Nanobody mutations against a Jeotgalibaca DUF503 protein

The binder covered a helix and a neighbouring strand of a DUF503 domain-containing protein from Jeotgalibaca, along with nearby loop residues. All structures and outcomes here came from computational prediction, not measurement, and may not reflect real binding.

Target sequence (possibly one domain of the protein): MAFVTVEISMRLFDSFSLKDKRSIVKSILKKMHNRYNASLAEVGFQEMINQSQLAVAVASQSKLIAQQTVEMIIRDMENLYEVEIYDLSYD

Starting nanobody: DVQLVESGGGVVQPGGSLRLSCVASGYSVGSLYLGWYRQAPGKEREKVAHISFFGPIDYADSAKGRFTISRDESKNTVYLQMNSLRPEDTAAYYCRAISLALLKIYWGQGTLVTVSS

Numbering runs sequentially along each chain, not by an antibody scheme. Every mutation was in the nanobody and was made on the best design so far, the incumbent.

With K to R at position 104, in CDR3, binding was presumably maintained. The lysine had no persistent contact and the arginine only grazed target L88, so the starting design stayed the incumbent.

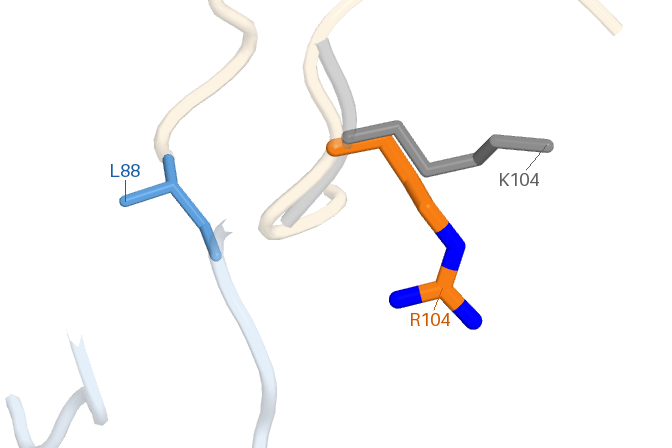
K to R at position 104 near target L88, with the old side chain gray, the new one orange and target residues blue. These views use one predicted model apiece and draw its polar contacts as dashes; the text follows the consensus of the predictions, so the two can differ.

Binding was evaluated for S to D at position 52, in CDR2, which was predicted to hurt it badly. The serine had brushed target E71 and R75, and the mutant could not be placed reliably on the target. Repulsion from E71 or crowding could have been responsible.

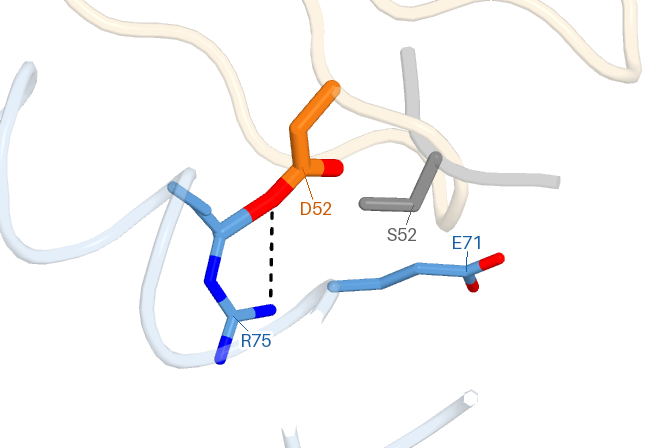
S to D at position 52, with target E71 and R75.

The mutant with S to K at position 52 was predicted to be far less able to bind. It too lacked a dependable pose. Since both charges failed, I suspect this spot beside the helix needed a small, neutral side chain.

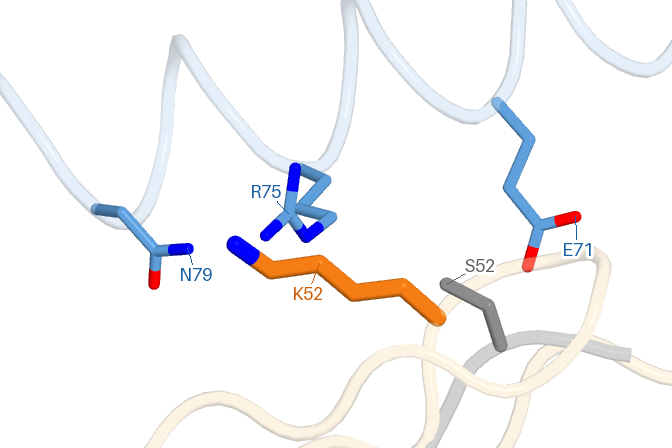
S to K at position 52, overlaid on the incumbent's pose, with target E71, R75 and N79.

After L to R at position 100 and I to H at position 105, predicted binding deteriorated sharply. These CDR3 residues had packed against the target's helix (Q67, V70, E71) and strand (I85 through L88), respectively. No convincing complex formed, plausibly because two greasy contacts turned polar at once.

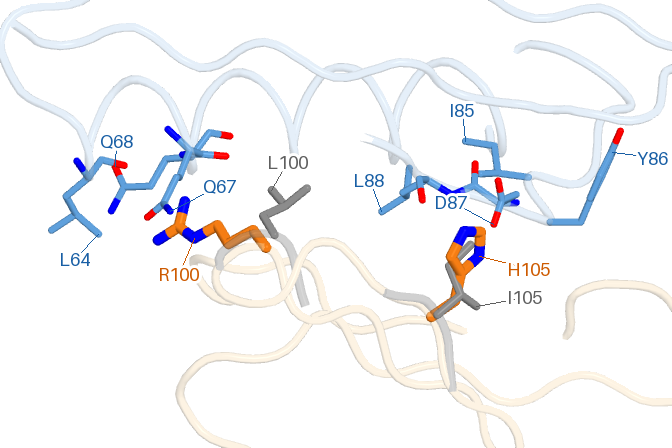
L to R at position 100 and I to H at position 105, overlaid on the incumbent's pose, with target Q67 and I85 through L88.

F to S at position 53 with L to V at position 103 made modelled binding much stronger. In CDR2, the phenylalanine had lain against target L64, Q68 and E71, whereas the serine hydrogen bonded to E71 through both backbone and side chain. In CDR3, the leucine had touched target V6 and Y90, while the valine settled onto L88, S89 and Y90. Binder L100 also reached target I74. Either mutation could have driven the gain, and both entered the new incumbent.

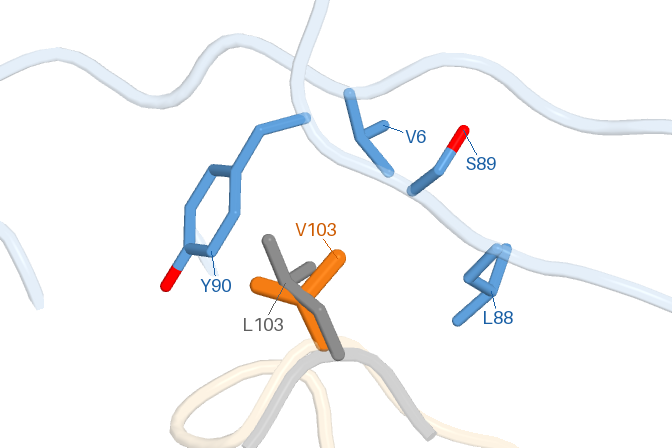
L to V at position 103, with target V6, L88, S89 and Y90.

Against that incumbent, F to G at position 54 with D to S at position 58 computed as negative for binding. Glycine gave up most of the ring's packing on target Q68, E71 and M72. Serine kept a hydrogen bond to target N79 but lost the aspartate's salt bridge to R75. Both CDR2 losses looked costly, and the pair was dropped.

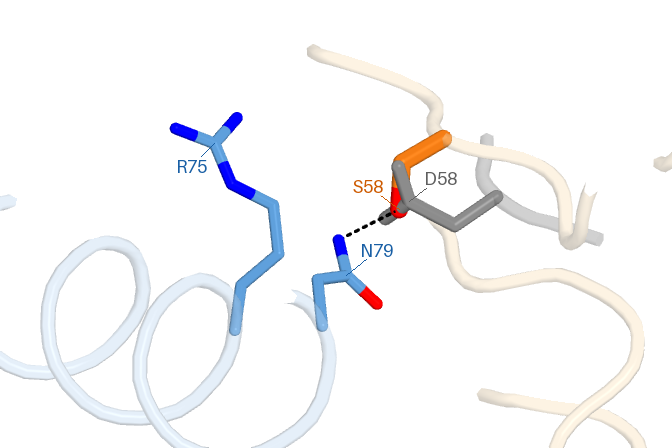
D to S at position 58, with target R75 and N79.

With I to R at position 98, binding was presumably greatly reduced. This CDR3 isoleucine had rested on target I74, and the mutant found no trustworthy pose. A long, charged side chain probably suited that nonpolar contact poorly.

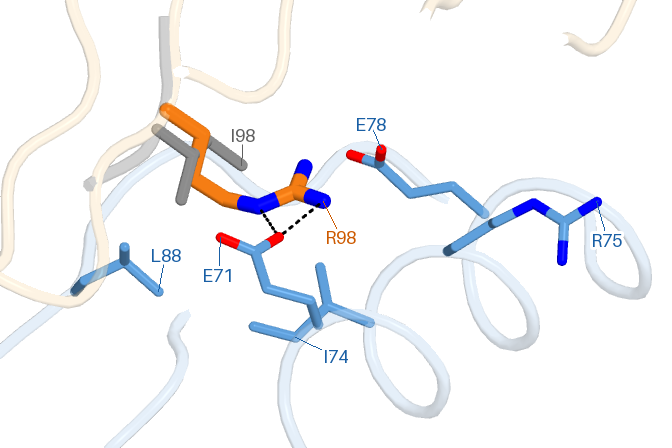
I to R at position 98, with target E71, I74, R75, E78 and L88.

Binding was evaluated for S to K at position 52 with K to M at position 104, which hurt it severely in the prediction. Both original residues had made only glancing contacts, yet the complex became uncertain. Lysine at 52 had already done this alone, so little could be learned about the methionine.

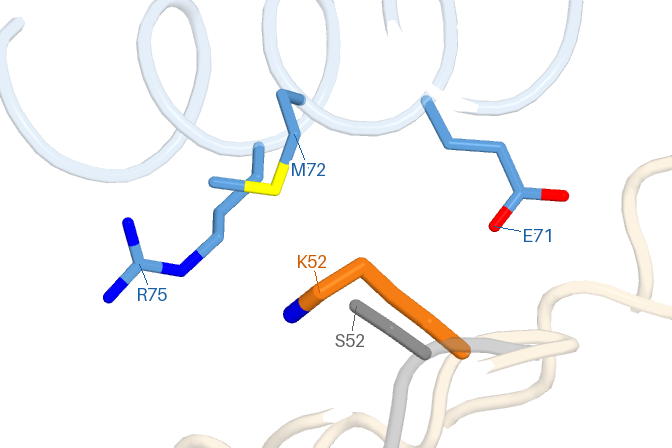
S to K at position 52, with target E71, M72 and R75.

The mutant with I to L at position 105 was expected to bind about as well as the incumbent. Leucine covered the same target stretch, I85 through L88, and binder I98 picked up target L88. The strand apparently accepted either aliphatic shape, and isoleucine stayed.

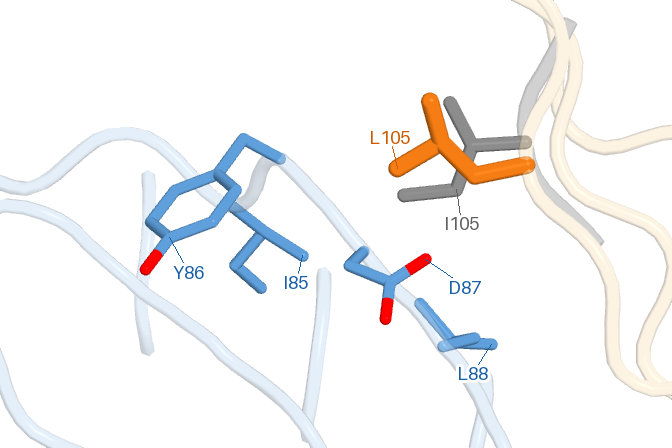
I to L at position 105, with target I85, Y86, D87 and L88.

After Y to T at position 33 and D to E at position 58, predicted binding deteriorated. The CDR1 tyrosine had packed on target E71, I74 and R75, while threonine offered only a hydrogen bond to E71. Glutamate still touched target R75 and N79 but made no salt bridge, suggesting that the acid's length mattered as well as its charge. Binder L100 also lost target E71 and I74.

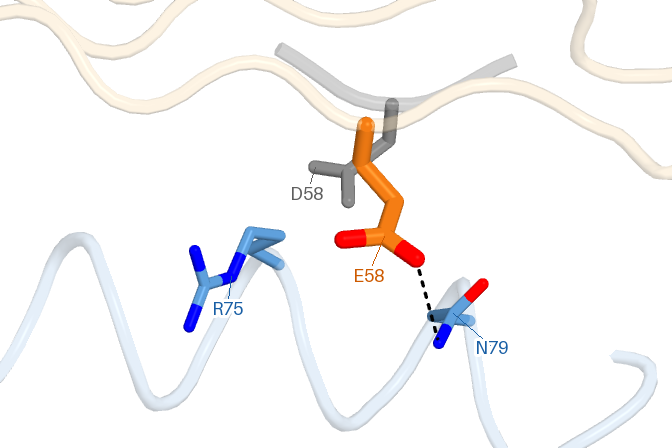
D to E at position 58, with target R75 and N79.

R to Y at position 96 with I to P at position 105 made modelled binding much weaker. In CDR3, tyrosine traded the arginine's salt bridge to target E78 for hydrogen bonds to E78 and the I85 backbone. Proline kept target D87 and L88 but let go of I85 and Y86. The new hydrogen bonds seemingly could not repay the lost charge pair and strand coverage.

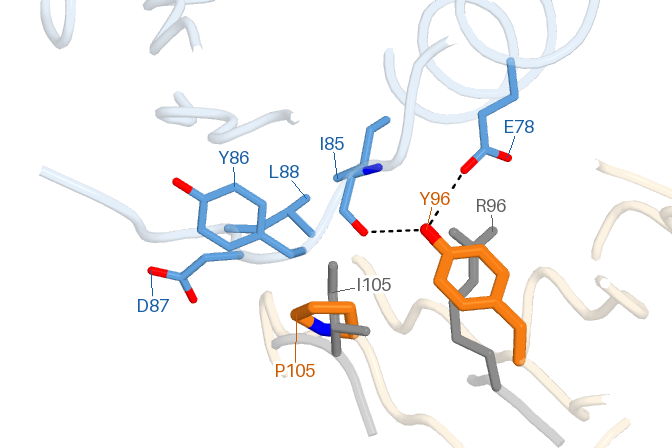
R to Y at position 96 and I to P at position 105, with target E78 and I85 through L88.

Compared with the incumbent, D to E at position 58 with S to Y at position 99 computed as strongly negative for binding. Glutamate again missed the salt bridge to target R75. The CDR3 serine had grazed target L88, and tyrosine found no lasting partner. Binder I105 lost target I85 and D87, and binder L100 lost I74, hinting that the loop had been disturbed.

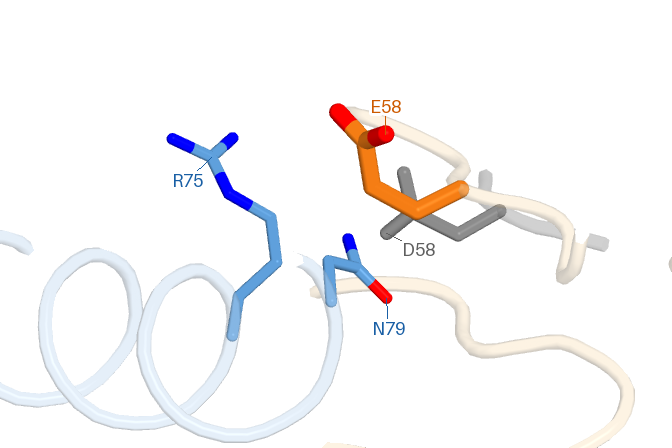
D to E at position 58, with target R75 and N79.

With I to L at position 98 and L to I at position 100, binding was presumably enhanced. Residue 98 now spanned target I74 and L88, linking helix and strand, while residue 100 kept target Q67, V70 and E71 and released I74. The chemistry was unchanged, so the different branching probably fitted better. Both mutations were carried forward in the new incumbent.

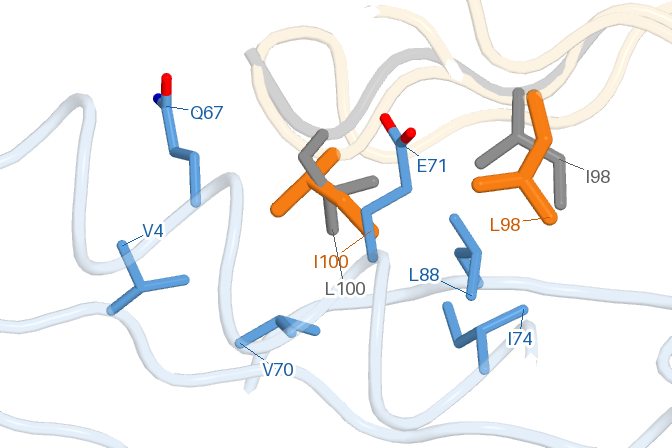
I to L at position 98 and L to I at position 100, with target Q67, V70, E71, I74 and L88.

Binding was evaluated for S to R at position 99 with I to K at position 100, which was predicted to hurt it greatly. No reliable pose emerged. The pair replaced a light touch on target L88 and packing around target V70 with two positive charges, probably a poor match for those hydrocarbon side chains.

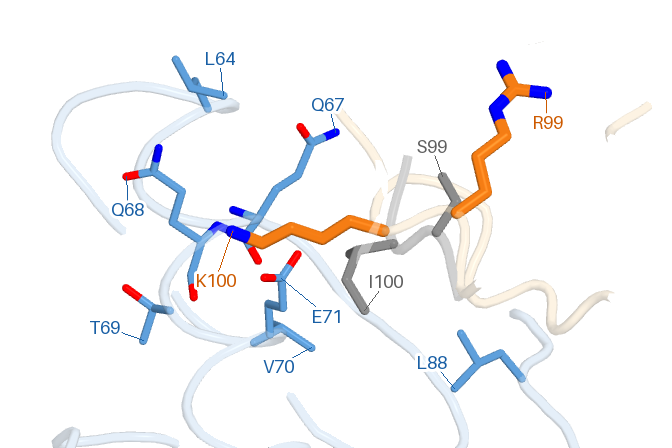
S to R at position 99 and I to K at position 100, overlaid on the incumbent's pose, with target Q67, V70, E71 and L88.

The mutant with S to K at position 99 and I to R at position 100 was expected to be far less able to bind. Exchanging the two basic residues still left no credible complex, even with the acidic target E71 nearby.

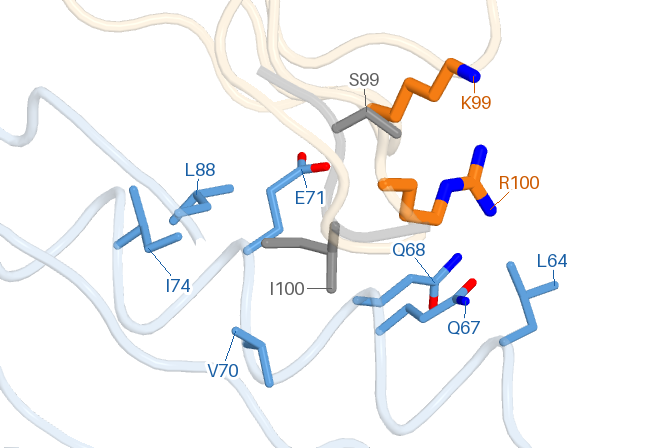
S to K at position 99 and I to R at position 100, overlaid on the incumbent's pose, with target Q67, V70, E71 and L88.

After D to Y at position 58 and S to R at position 99, predicted binding deteriorated steeply. The mutant had no dependable pose. It removed the acid paired with target R75 and put a bulky charge near target L88, and either might have been enough.

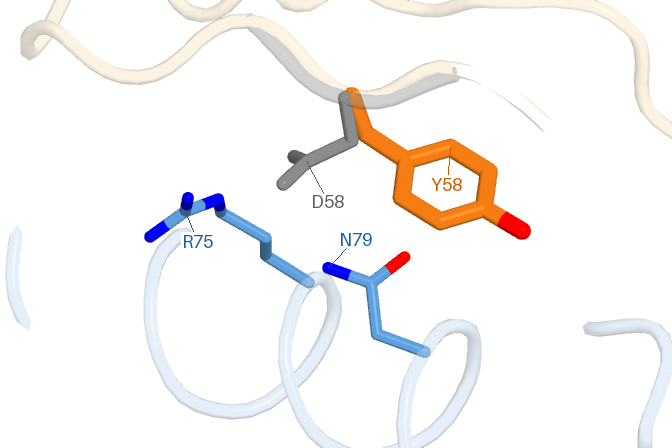
D to Y at position 58, overlaid on the incumbent's pose, with target R75 and N79.

Y to R at position 33 made modelled binding stronger. Arginine kept the packing on target E71 and R75, gave up I74, and added a salt bridge to E78. Binder R96 gained a hydrogen bond to the target's I85 backbone, while binder D58 lost its bond to N79. A long side chain that could lie along the helix and reach an acid likely explained the gain, and this became the incumbent.

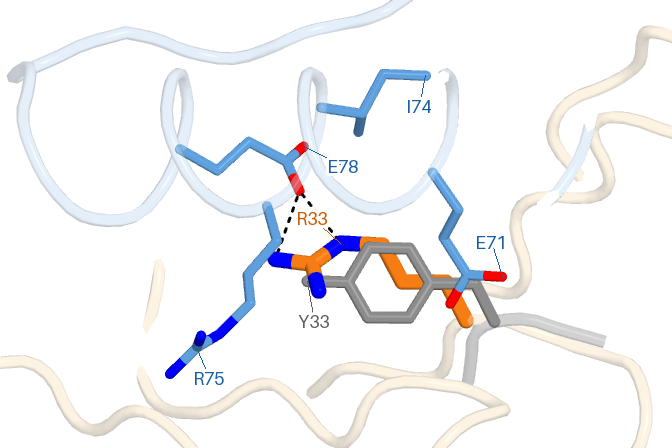
Y to R at position 33, with target E71, I74, R75 and E78.

Against it, S to K at position 99 with I to M at position 100 computed as heavily negative for binding. Lysine made no stable contact, and methionine held target E71 but lost Q67 and V70. Binder S53 also lost its backbone hydrogen bond to E71. New contacts elsewhere suggested a shifted, less favorable pose.

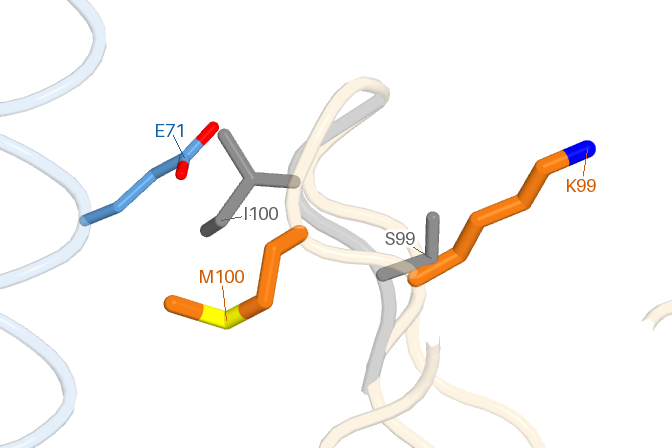
S to K at position 99 and I to M at position 100, with the incumbent overlaid on the new pose and target E71 drawn.

With R to S at position 33 and I to M at position 105, binding was presumably much reduced. Serine touched only target E71, losing R75 and the salt bridge to E78, and methionine no longer packed on target L88. Binder H50 and P56 also lost their helix contacts, so the damage seemed to spread beyond the mutated sites.

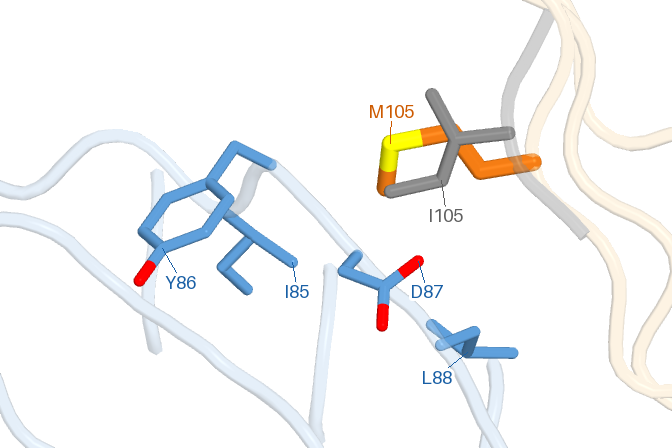
I to M at position 105, with target I85, Y86, D87 and L88.

The best design therefore carried R33, S53, L98, I100 and V103. It had a confidently modelled interface and was predicted to bind far better than the start.

Final nanobody: DVQLVESGGGVVQPGGSLRLSCVASGYSVGSLRLGWYRQAPGKEREKVAHISSFGPIDYADSAKGRFTISRDESKNTVYLQMNSLRPEDTAAYYCRALSIALVKIYWGQGTLVTVSS

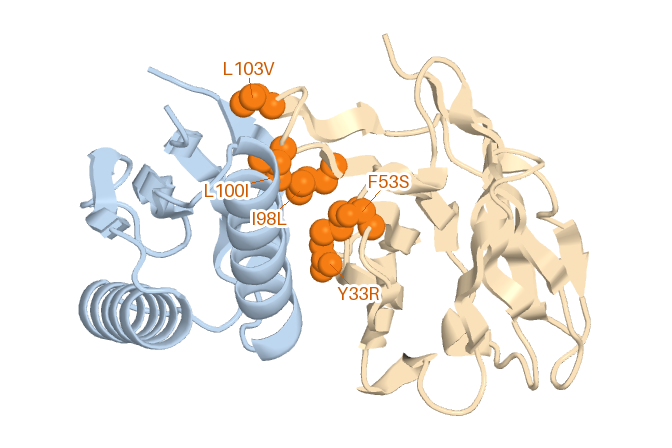
The final complex, with the target pale blue, the binder pale orange and side chains that differ from the start as orange spheres.

Overall, the predictions favored polar partners along the target's helix: binder R33 and R96 for E78, the short acid D58 for R75, and S53 for E71, with F54 packing on M72. Binder framework residues R45 and K47 added a salt bridge to target E84 and hydrogen bonds to the target backbone. Toward target V70, I74 and the strand around L88, they favored aliphatic CDR3 residues, namely L98, I100, V103 and either isoleucine or leucine at 105. They disfavored charges at binder position 52 and arginine at 98. Mutants with bulky residues at 99, basic ones at 100, small ones at 33 or anything replacing D58 also fared poorly, though those changes only ever came in pairs.